Shaping a helical minibinder against a membrane-anchored ubiquitin-fold protein

The site on this target, a membrane-anchored ubiquitin-fold protein from flowering plants (Mesangiospermae), mixes nonpolar side chains with acids, bases and exposed loop backbone. A binder that covers it gains by shielding greasy surface from water, but must compensate for the water it strips from polar groups. Here a 91-residue minibinder meets the site with two helices.

Target sequence: MAGGKEPIEVKFRLFDGTDIGPSKYDPNTTVTALKEFVLARWPQDKEIVPKTVNDVKLINAGRILENSKTLAESRVPVGEVPGSVITMHVVVRPPQSNKSEKQQSNSPKPNRCGCTIL

Starting binder sequence: NRGIRMLRRIIRRLRRQGKRQQRAQLRLIRRAERFHRNMRLSGEDRRMMKRVIELMIDASEETVIPYMAIFELLDRMLERMEARDRRRRNQ

The predicted pose of the binder on its target:
Amino acid sequence: MAGGKEPIEVKFRLFDGTDIGPSKYDPNTTVTALKEFVLARWPQDKEIVPKTVNDVKLINAGRILENSKTLAESRVPVGEVPGSVITMHVVVRPPQSNKSEKQQSNSPKPNRCGCTIL
Amino acid sequence: NRGIRMLRRIIRRLRRQGKRQQRAQLRLIRRAERFHRNMRLSGEDRRMMKRVIELMIDASEETVIPYMAIFELLDRMLERMEARDRRRRNQ
């Protein structure tokens, strides 16, 4: 196997402290692909549920990762300890309601919405 | 270890504060959206209200980003302290 780079094990930590994953990714995996994984696995009972890749930012090592870059190009560390899991922090942009196209009668429990003002 | 317990408490409290802030912001965004949808505004007023909602959403996102950077640093510090404590106990 040419190009034998070890997979990177990544988990995604949401703002409320819960995690998605971990799962292993080839270093050539793009940030866009990671965001697609996050969207596919996003818990639907959260106050904010992202709809598209543009609603999601991934943070690692104090930096917002760029969509077009791979894990390798983003210089995501492989960890100092064998078998270590890389944590990426997830920021979601609240989707703006636009003509209410979906017949969703409930965004997650309207009386339970927990948005905080600065 | 007292240092570890104190750091865990700081992280927990900051996370709780951030969650409360995010929830309040979302409630106001949803209220503004209902106003925009339900009022028959036209012309410039409708455009201004749409812009206000966009800025509120931007501000909500911008609030979370510094919290996540803070959590990343604090999580790393905690991991380092826990690892040091384990090595001490194993010697």
């Amino acid at each position: 196997m040419a190009g034998g780079k070890e997979p990177i094990e990544v988990k995604f930590r949401l703002f409320d402290g819960t995690d998605i994953g971990p799962s292993k990714y080839d270093p050539n995996t793009t940030v866009t692909a990671l965001k697609e994984f996050v969207l596919a696995r996003w818990p639907q009972d959260k106050e904010i549920v992202p709809k598209t890749v543009n609603d999601v930012k991934l943070i690692n090592a104090g930096r917002i990762l760029e969509n077009s870059k791979t894990l390798a190009e983003s210089r995501v560390p492989v960890g100092e300890v064998p078998g270590s899991v890389i944590t990426m922090h997830v920021v979601v942009r609240p989707p703006q309601s636009n003509k209410s196209e979906k017949q969703q009668s409930n965004s997650p429990k309207p009386n339970r919405c927990g948005c905080t003002i600065l | 270890n007292r240092g570890i317990r104190m750091l865990r408490r700081i992280i927990r409290r900051l996370r709780r504060q951030g969650k409360r802030q995010q929830r309040a912001q979302l409630r106001l965004i949803r209220r503004a959206e209902r106003f925009h949808r339900n009022m028959r505004l036209s012309g410039e007023d409708r455009r201004m209200m749409k812009r206000v909602i966009e800025l509120m959403i931007d501000a909500s996102e911008e609030t979370v980003i510094p919290y996540m950077a803070i959590f990343e640093l604090l999580d790393r510090m905690l991991e380092r302290m826990e690892a040091r404590d384990r090595r001490r106990r194993n010697q």

Every structure and every verdict on binding below comes from computation, and none from experiment. Each round compares a variant with the parent, the best design so far. Residues belong to the binder unless assigned to the target.

Round 1 combines G18→A in helix 1 with V64→A in helix 2, and predicted affinity holds. A18 rests against target F15, which the glycine only grazes, while A64 keeps the valine's contacts with target F15 and V91. The pose shifts, and F71 loses touch with target F15. Added and removed bulk may offset each other, but the two effects cannot be separated. The parent stays.

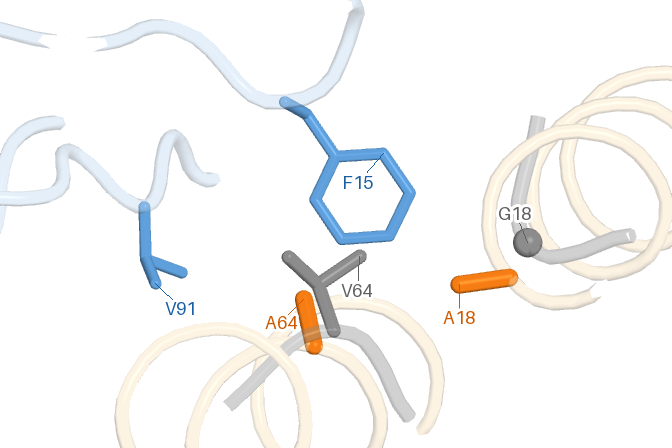
G18→A and V64→A, with old side chains in gray, new ones in orange and target residues F15 and V91 in blue. Each close-up shows one of several predicted models, with close polar atoms joined by dashes; the text follows the consensus of the predictions, so the two can differ.

Introduced in round 2, R76→L is a neutral change for modelled binding. The helix 2 arginine only brushes target A61, and the leucine finds no lasting partner, so little appears to be lost or gained. The substitution is not kept.

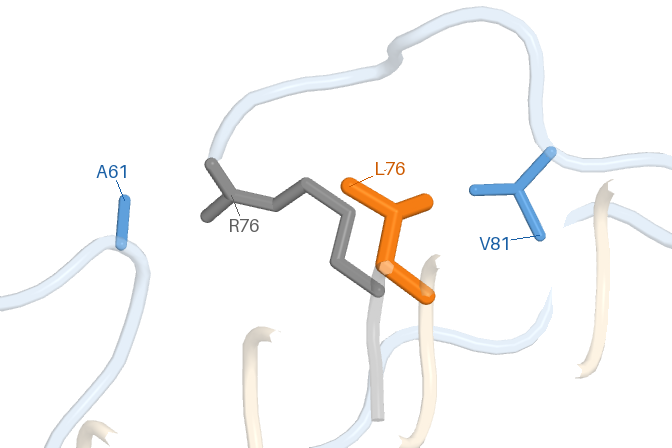
R76→L, shown with target A61 and V81.

In round 3, binding after K19→Y and Q21→V, both in helix 1, is predicted to deteriorate sharply. In the parent, K19 lies against target D16 and Q21 has no stable contact. The variant cannot be placed reliably on the target, so contacts do not explain the loss, and neither substitution can be singled out. Both are dropped.

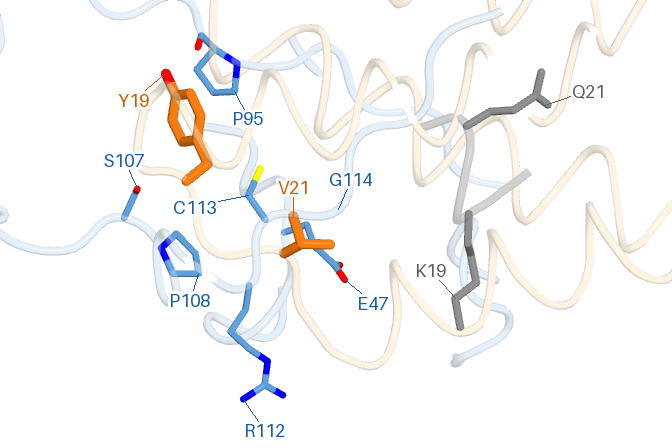
K19→Y and Q21→V laid onto the parent's pose, with target residues including E47, P95 and R112.

Following Q17→H in round 4, the binder is expected to bind about as strongly as before. Neither side chain at this helix 1 position engages the target steadily. The pose shifts and brings R15 near the like charge of target R13, with no evident net cost. The parent is unchanged.

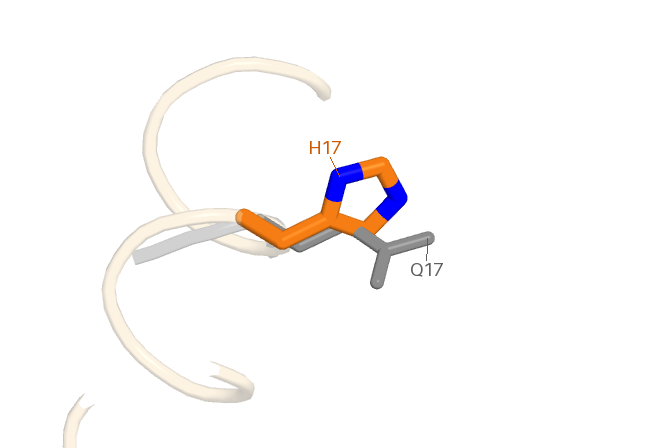
Q17→H, with no target residue close enough to be drawn.

The A69→I variant of round 5 is predicted to bind more tightly than the parent. Alanine at this helix 2 position makes no steady contact, whereas isoleucine reaches target I59 and G62. The pose adjusts, with I65 meeting target I64 while helix 1 gives up some packing. The branched hydrocarbon probably covers nonpolar surface that alanine leaves open. This variant becomes the parent.

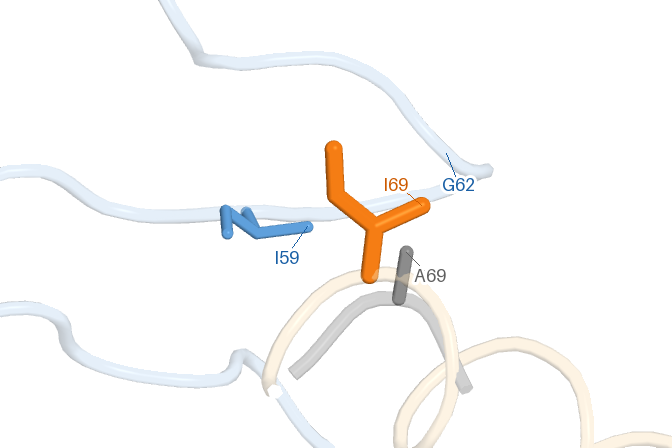
A69→I, shown with target I59 and G62.

Round 6 brings I65→E, and relative to the parent, computed binding deteriorates. The helix 2 isoleucine sits against target I64 and V91. Glutamate still touches target V91 and forms a salt bridge with target K57, but loses target I64. The new ion pair apparently does not repay the cost of putting a carboxylate beside nonpolar surface. I65 stays.

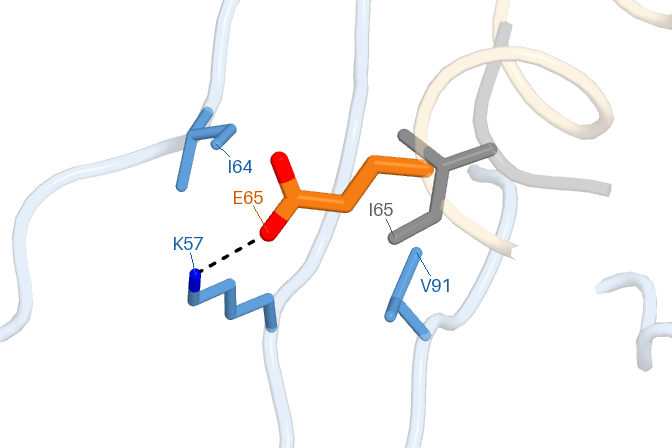
I65→E, shown with target K57, I64 and V91.

As a result of E72→S in round 7, predicted affinity increases greatly. The helix 2 glutamate presses against target I59, N60, A61 and H89 and hydrogen-bonds to the backbone of target A61 and G62. Serine keeps just the bond to target G62 and the contact with target H89. A likely reading is that a small, neutral hydroxyl satisfies this loop without crowding it or burying a charge, so fewer contacts can make a better fit. S72 is carried forward.

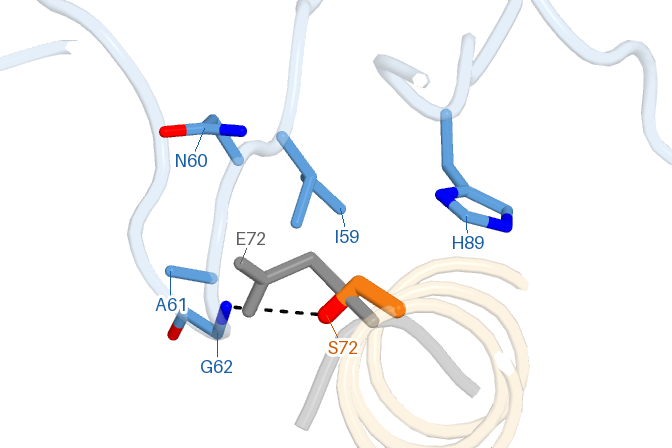
E72→S, shown with target I59, N60, A61, G62 and H89.

In round 8, K19→E is a neutral change for predicted binding. Both side chains lie against target D16, although glutamate puts one negative charge near another. Tolerance of this reversal suggests that charge matters little here, perhaps because water screens it. The parent keeps K19.

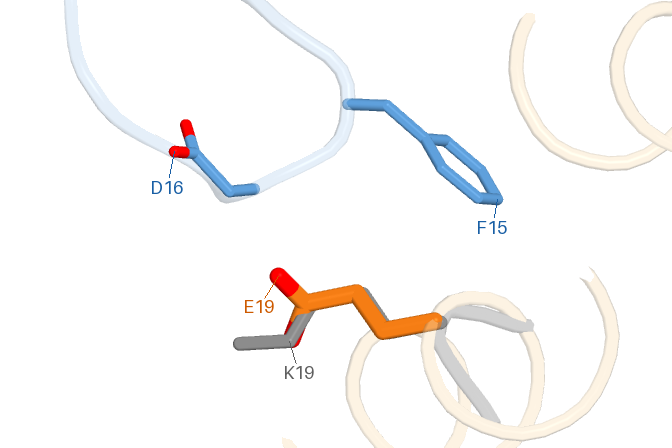
K19→E, shown with target F15 and D16.

Modelled binding after D75→T in round 9 remains comparable. The helix 2 aspartate forms a salt bridge with target R13 and a hydrogen bond to target H89. Threonine instead nestles against target T87 and H89, and F71 replaces S72 as a contact of that histidine. Packing seems to make up for the lost polar bonds, but the substitution is not kept.

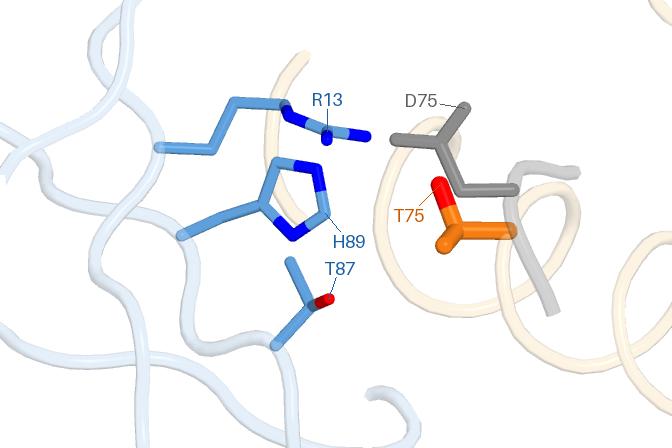
D75→T, shown with target R13, T87 and H89.

Following I69→Y in round 10, the binder is expected to bind more weakly. Tyrosine retains the isoleucine's contacts with target I59 and G62 and extends to target R63 and I64. The added contacts do not explain the decline. Taken with the alanine result, it suggests a preferred size and shape, with a methyl group too short and a rigid phenol ring too bulky. I69 stays.

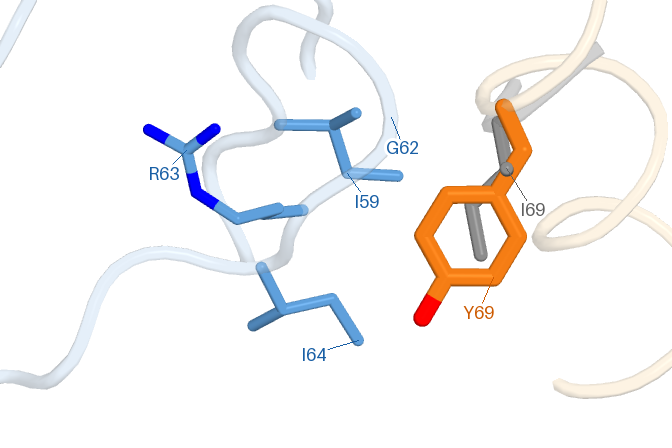
I69→Y, shown with target I59, G62, R63 and I64.

The L26→I variant of round 11 is predicted to bind about as well as the parent. This helix 1 position loses its contact with target E47 but still leans on target I48 and P94, a nonpolar pair that seems to accept either isomer. The parent keeps leucine.

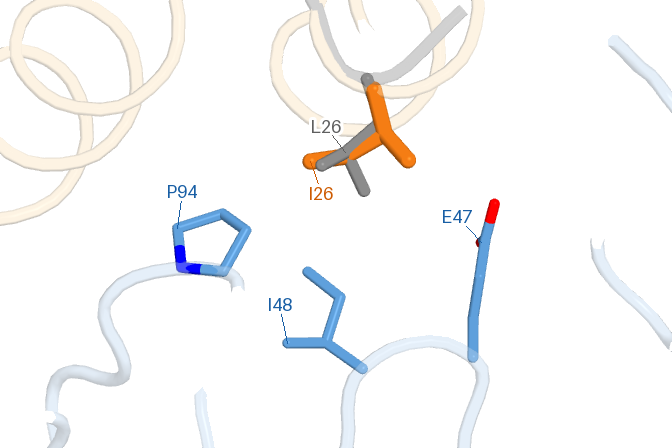
L26→I, shown with target E47, I48 and P94.

Round 12 introduces E61→N, and computed binding falls below the parent's. From helix 2, glutamate forms salt bridges with both target K57 and R93. Neutral asparagine still touches the arginine but forms neither bridge, and the pairing of R23 with target E47 also disappears. The two basic residues probably need an acidic partner, and E61 is retained.

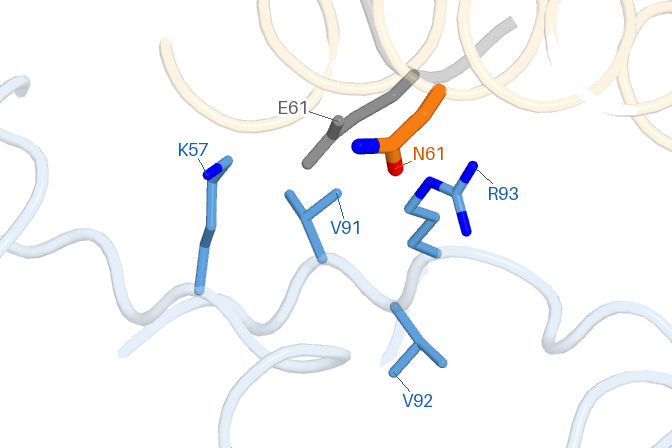
E61→N, shown with target K57, V91, V92 and R93.

As a result of K19→M and R76→L together in round 13, predicted affinity increases. Methionine keeps the lysine's contact with target D16 and adds target F15. Leucine settles against target G79, whereas this parent's arginine has no stable partner. Elsewhere E33, L73 and R80 gain contacts with target S97, A61 and G79 respectively, while R23 loses its salt bridge. Broader packing plausibly explains the gain. R76→L alone is neutral in round 2, but on a different parent, so the credit cannot be divided. Both are carried forward.

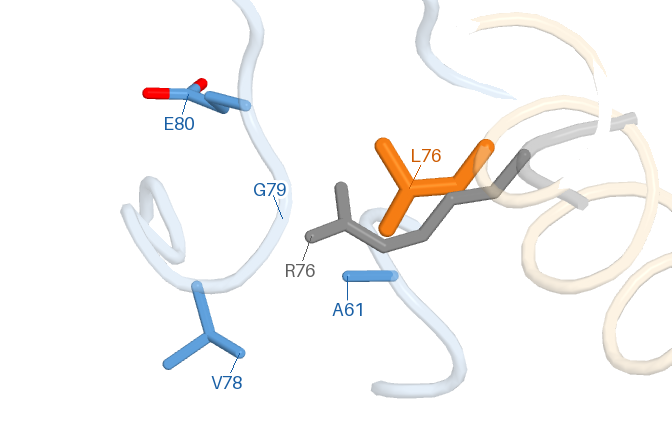
R76→L, shown with target A61, V78, G79 and E80.

Introduced in round 14, V64→Q is a major setback for modelled binding. Glutamine touches target F15 and V91 just as valine does, but E61 loses its salt bridge with target R93, and Q22 and E33 lose packing. Since alanine is tolerated here alongside G18→A, the likely trouble is a longer, polar side chain wedged between two hydrophobic ones. V64 stays.

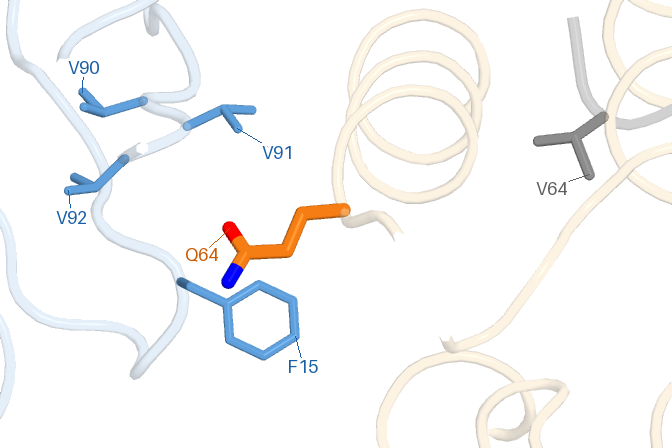
V64→Q with the parent laid onto the new pose, shown with target F15, V90, V91 and V92.

In round 15, binding after R15→T and I65→Y is predicted to deteriorate severely. In helix 1, R15 hydrogen-bonds to the backbone of target F15 and lies along target D16 and G17, a stretch that threonine hardly reaches. Tyrosine keeps the isoleucine's contacts with target K57 and V91, adds target I64 and hydrogen-bonds to the lysine. The lost backbone bond, the bulk of the ring or both could be responsible. Neither substitution is kept.

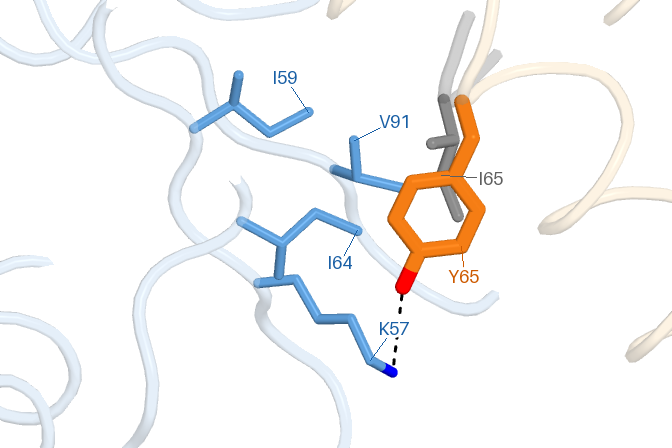
I65→Y, shown with target K57, I59, I64 and V91.

Following E61→D in round 16, the binder is expected to bind more weakly. Aspartate preserves the charge and the salt bridge with target K57, but touches target R93 without pairing with it, and L76 slips off target G79. Read alongside the asparagine result, this suggests that the position needs glutamate's reach as well as its charge. The parent stays.

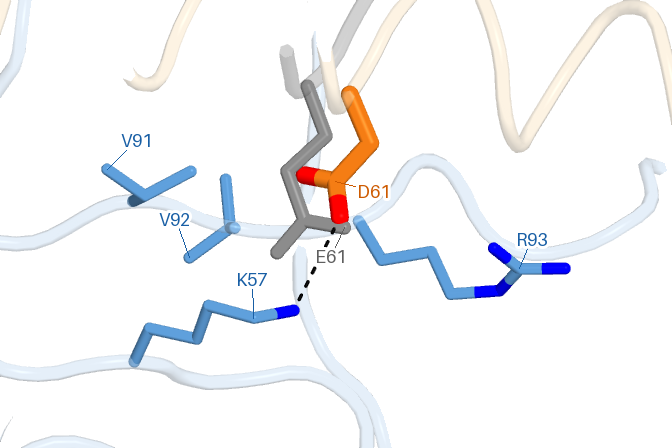
E61→D, shown with target K57, V91, V92 and R93.

The best design overall is the variant from round 13, which carries K19→M, A69→I, E72→S and R76→L. It is predicted to bind far better than the starting design, and its interface is modelled with confidence.

Final binder sequence: NRGIRMLRRIIRRLRRQGMRQQRAQLRLIRRAERFHRNMRLSGEDRRMMKRVIELMIDASEETVIPYMIIFSLLDLMLERMEARDRRRRNQ

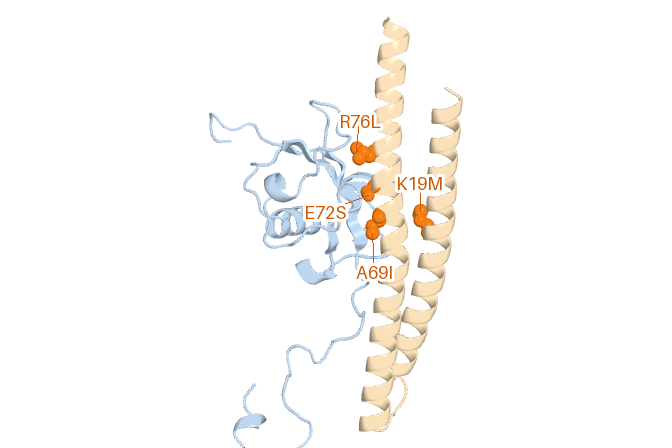
The whole final complex, with the target in pale blue, the binder in pale orange and the side chains that differ from the start as orange spheres.

Against this target, the predictions favor a nonpolar core on helix 2. V64, Y67, M68 and F71 gather around target F15, while V64, I65 and M68 cover target V91, and I69 meets target I59. Where tested, at positions 64, 65 and 69, compact aliphatic side chains suit this core. Beside it, the models prefer a small hydroxyl at position 72 for the backbone of target G62, and a glutamate at 61 that spans target K57 and R93. They also favor methionine at 19 together with leucine at 76. R15 and its backbone hydrogen bond look worth keeping, although that residue is never changed alone, while positions 17, 26 and 75 tolerate the alternatives tried.

The predictions argue against a long polar side chain at 64, glutamate at 65 or 72, tyrosine at 69, and a shortened side chain at 61, whether charged or neutral. They also disfavor the pairs K19→Y with Q21→V and R15→T with I65→Y. On this surface, they reward side chains whose size and polarity match their surroundings more than those that simply touch more of the target.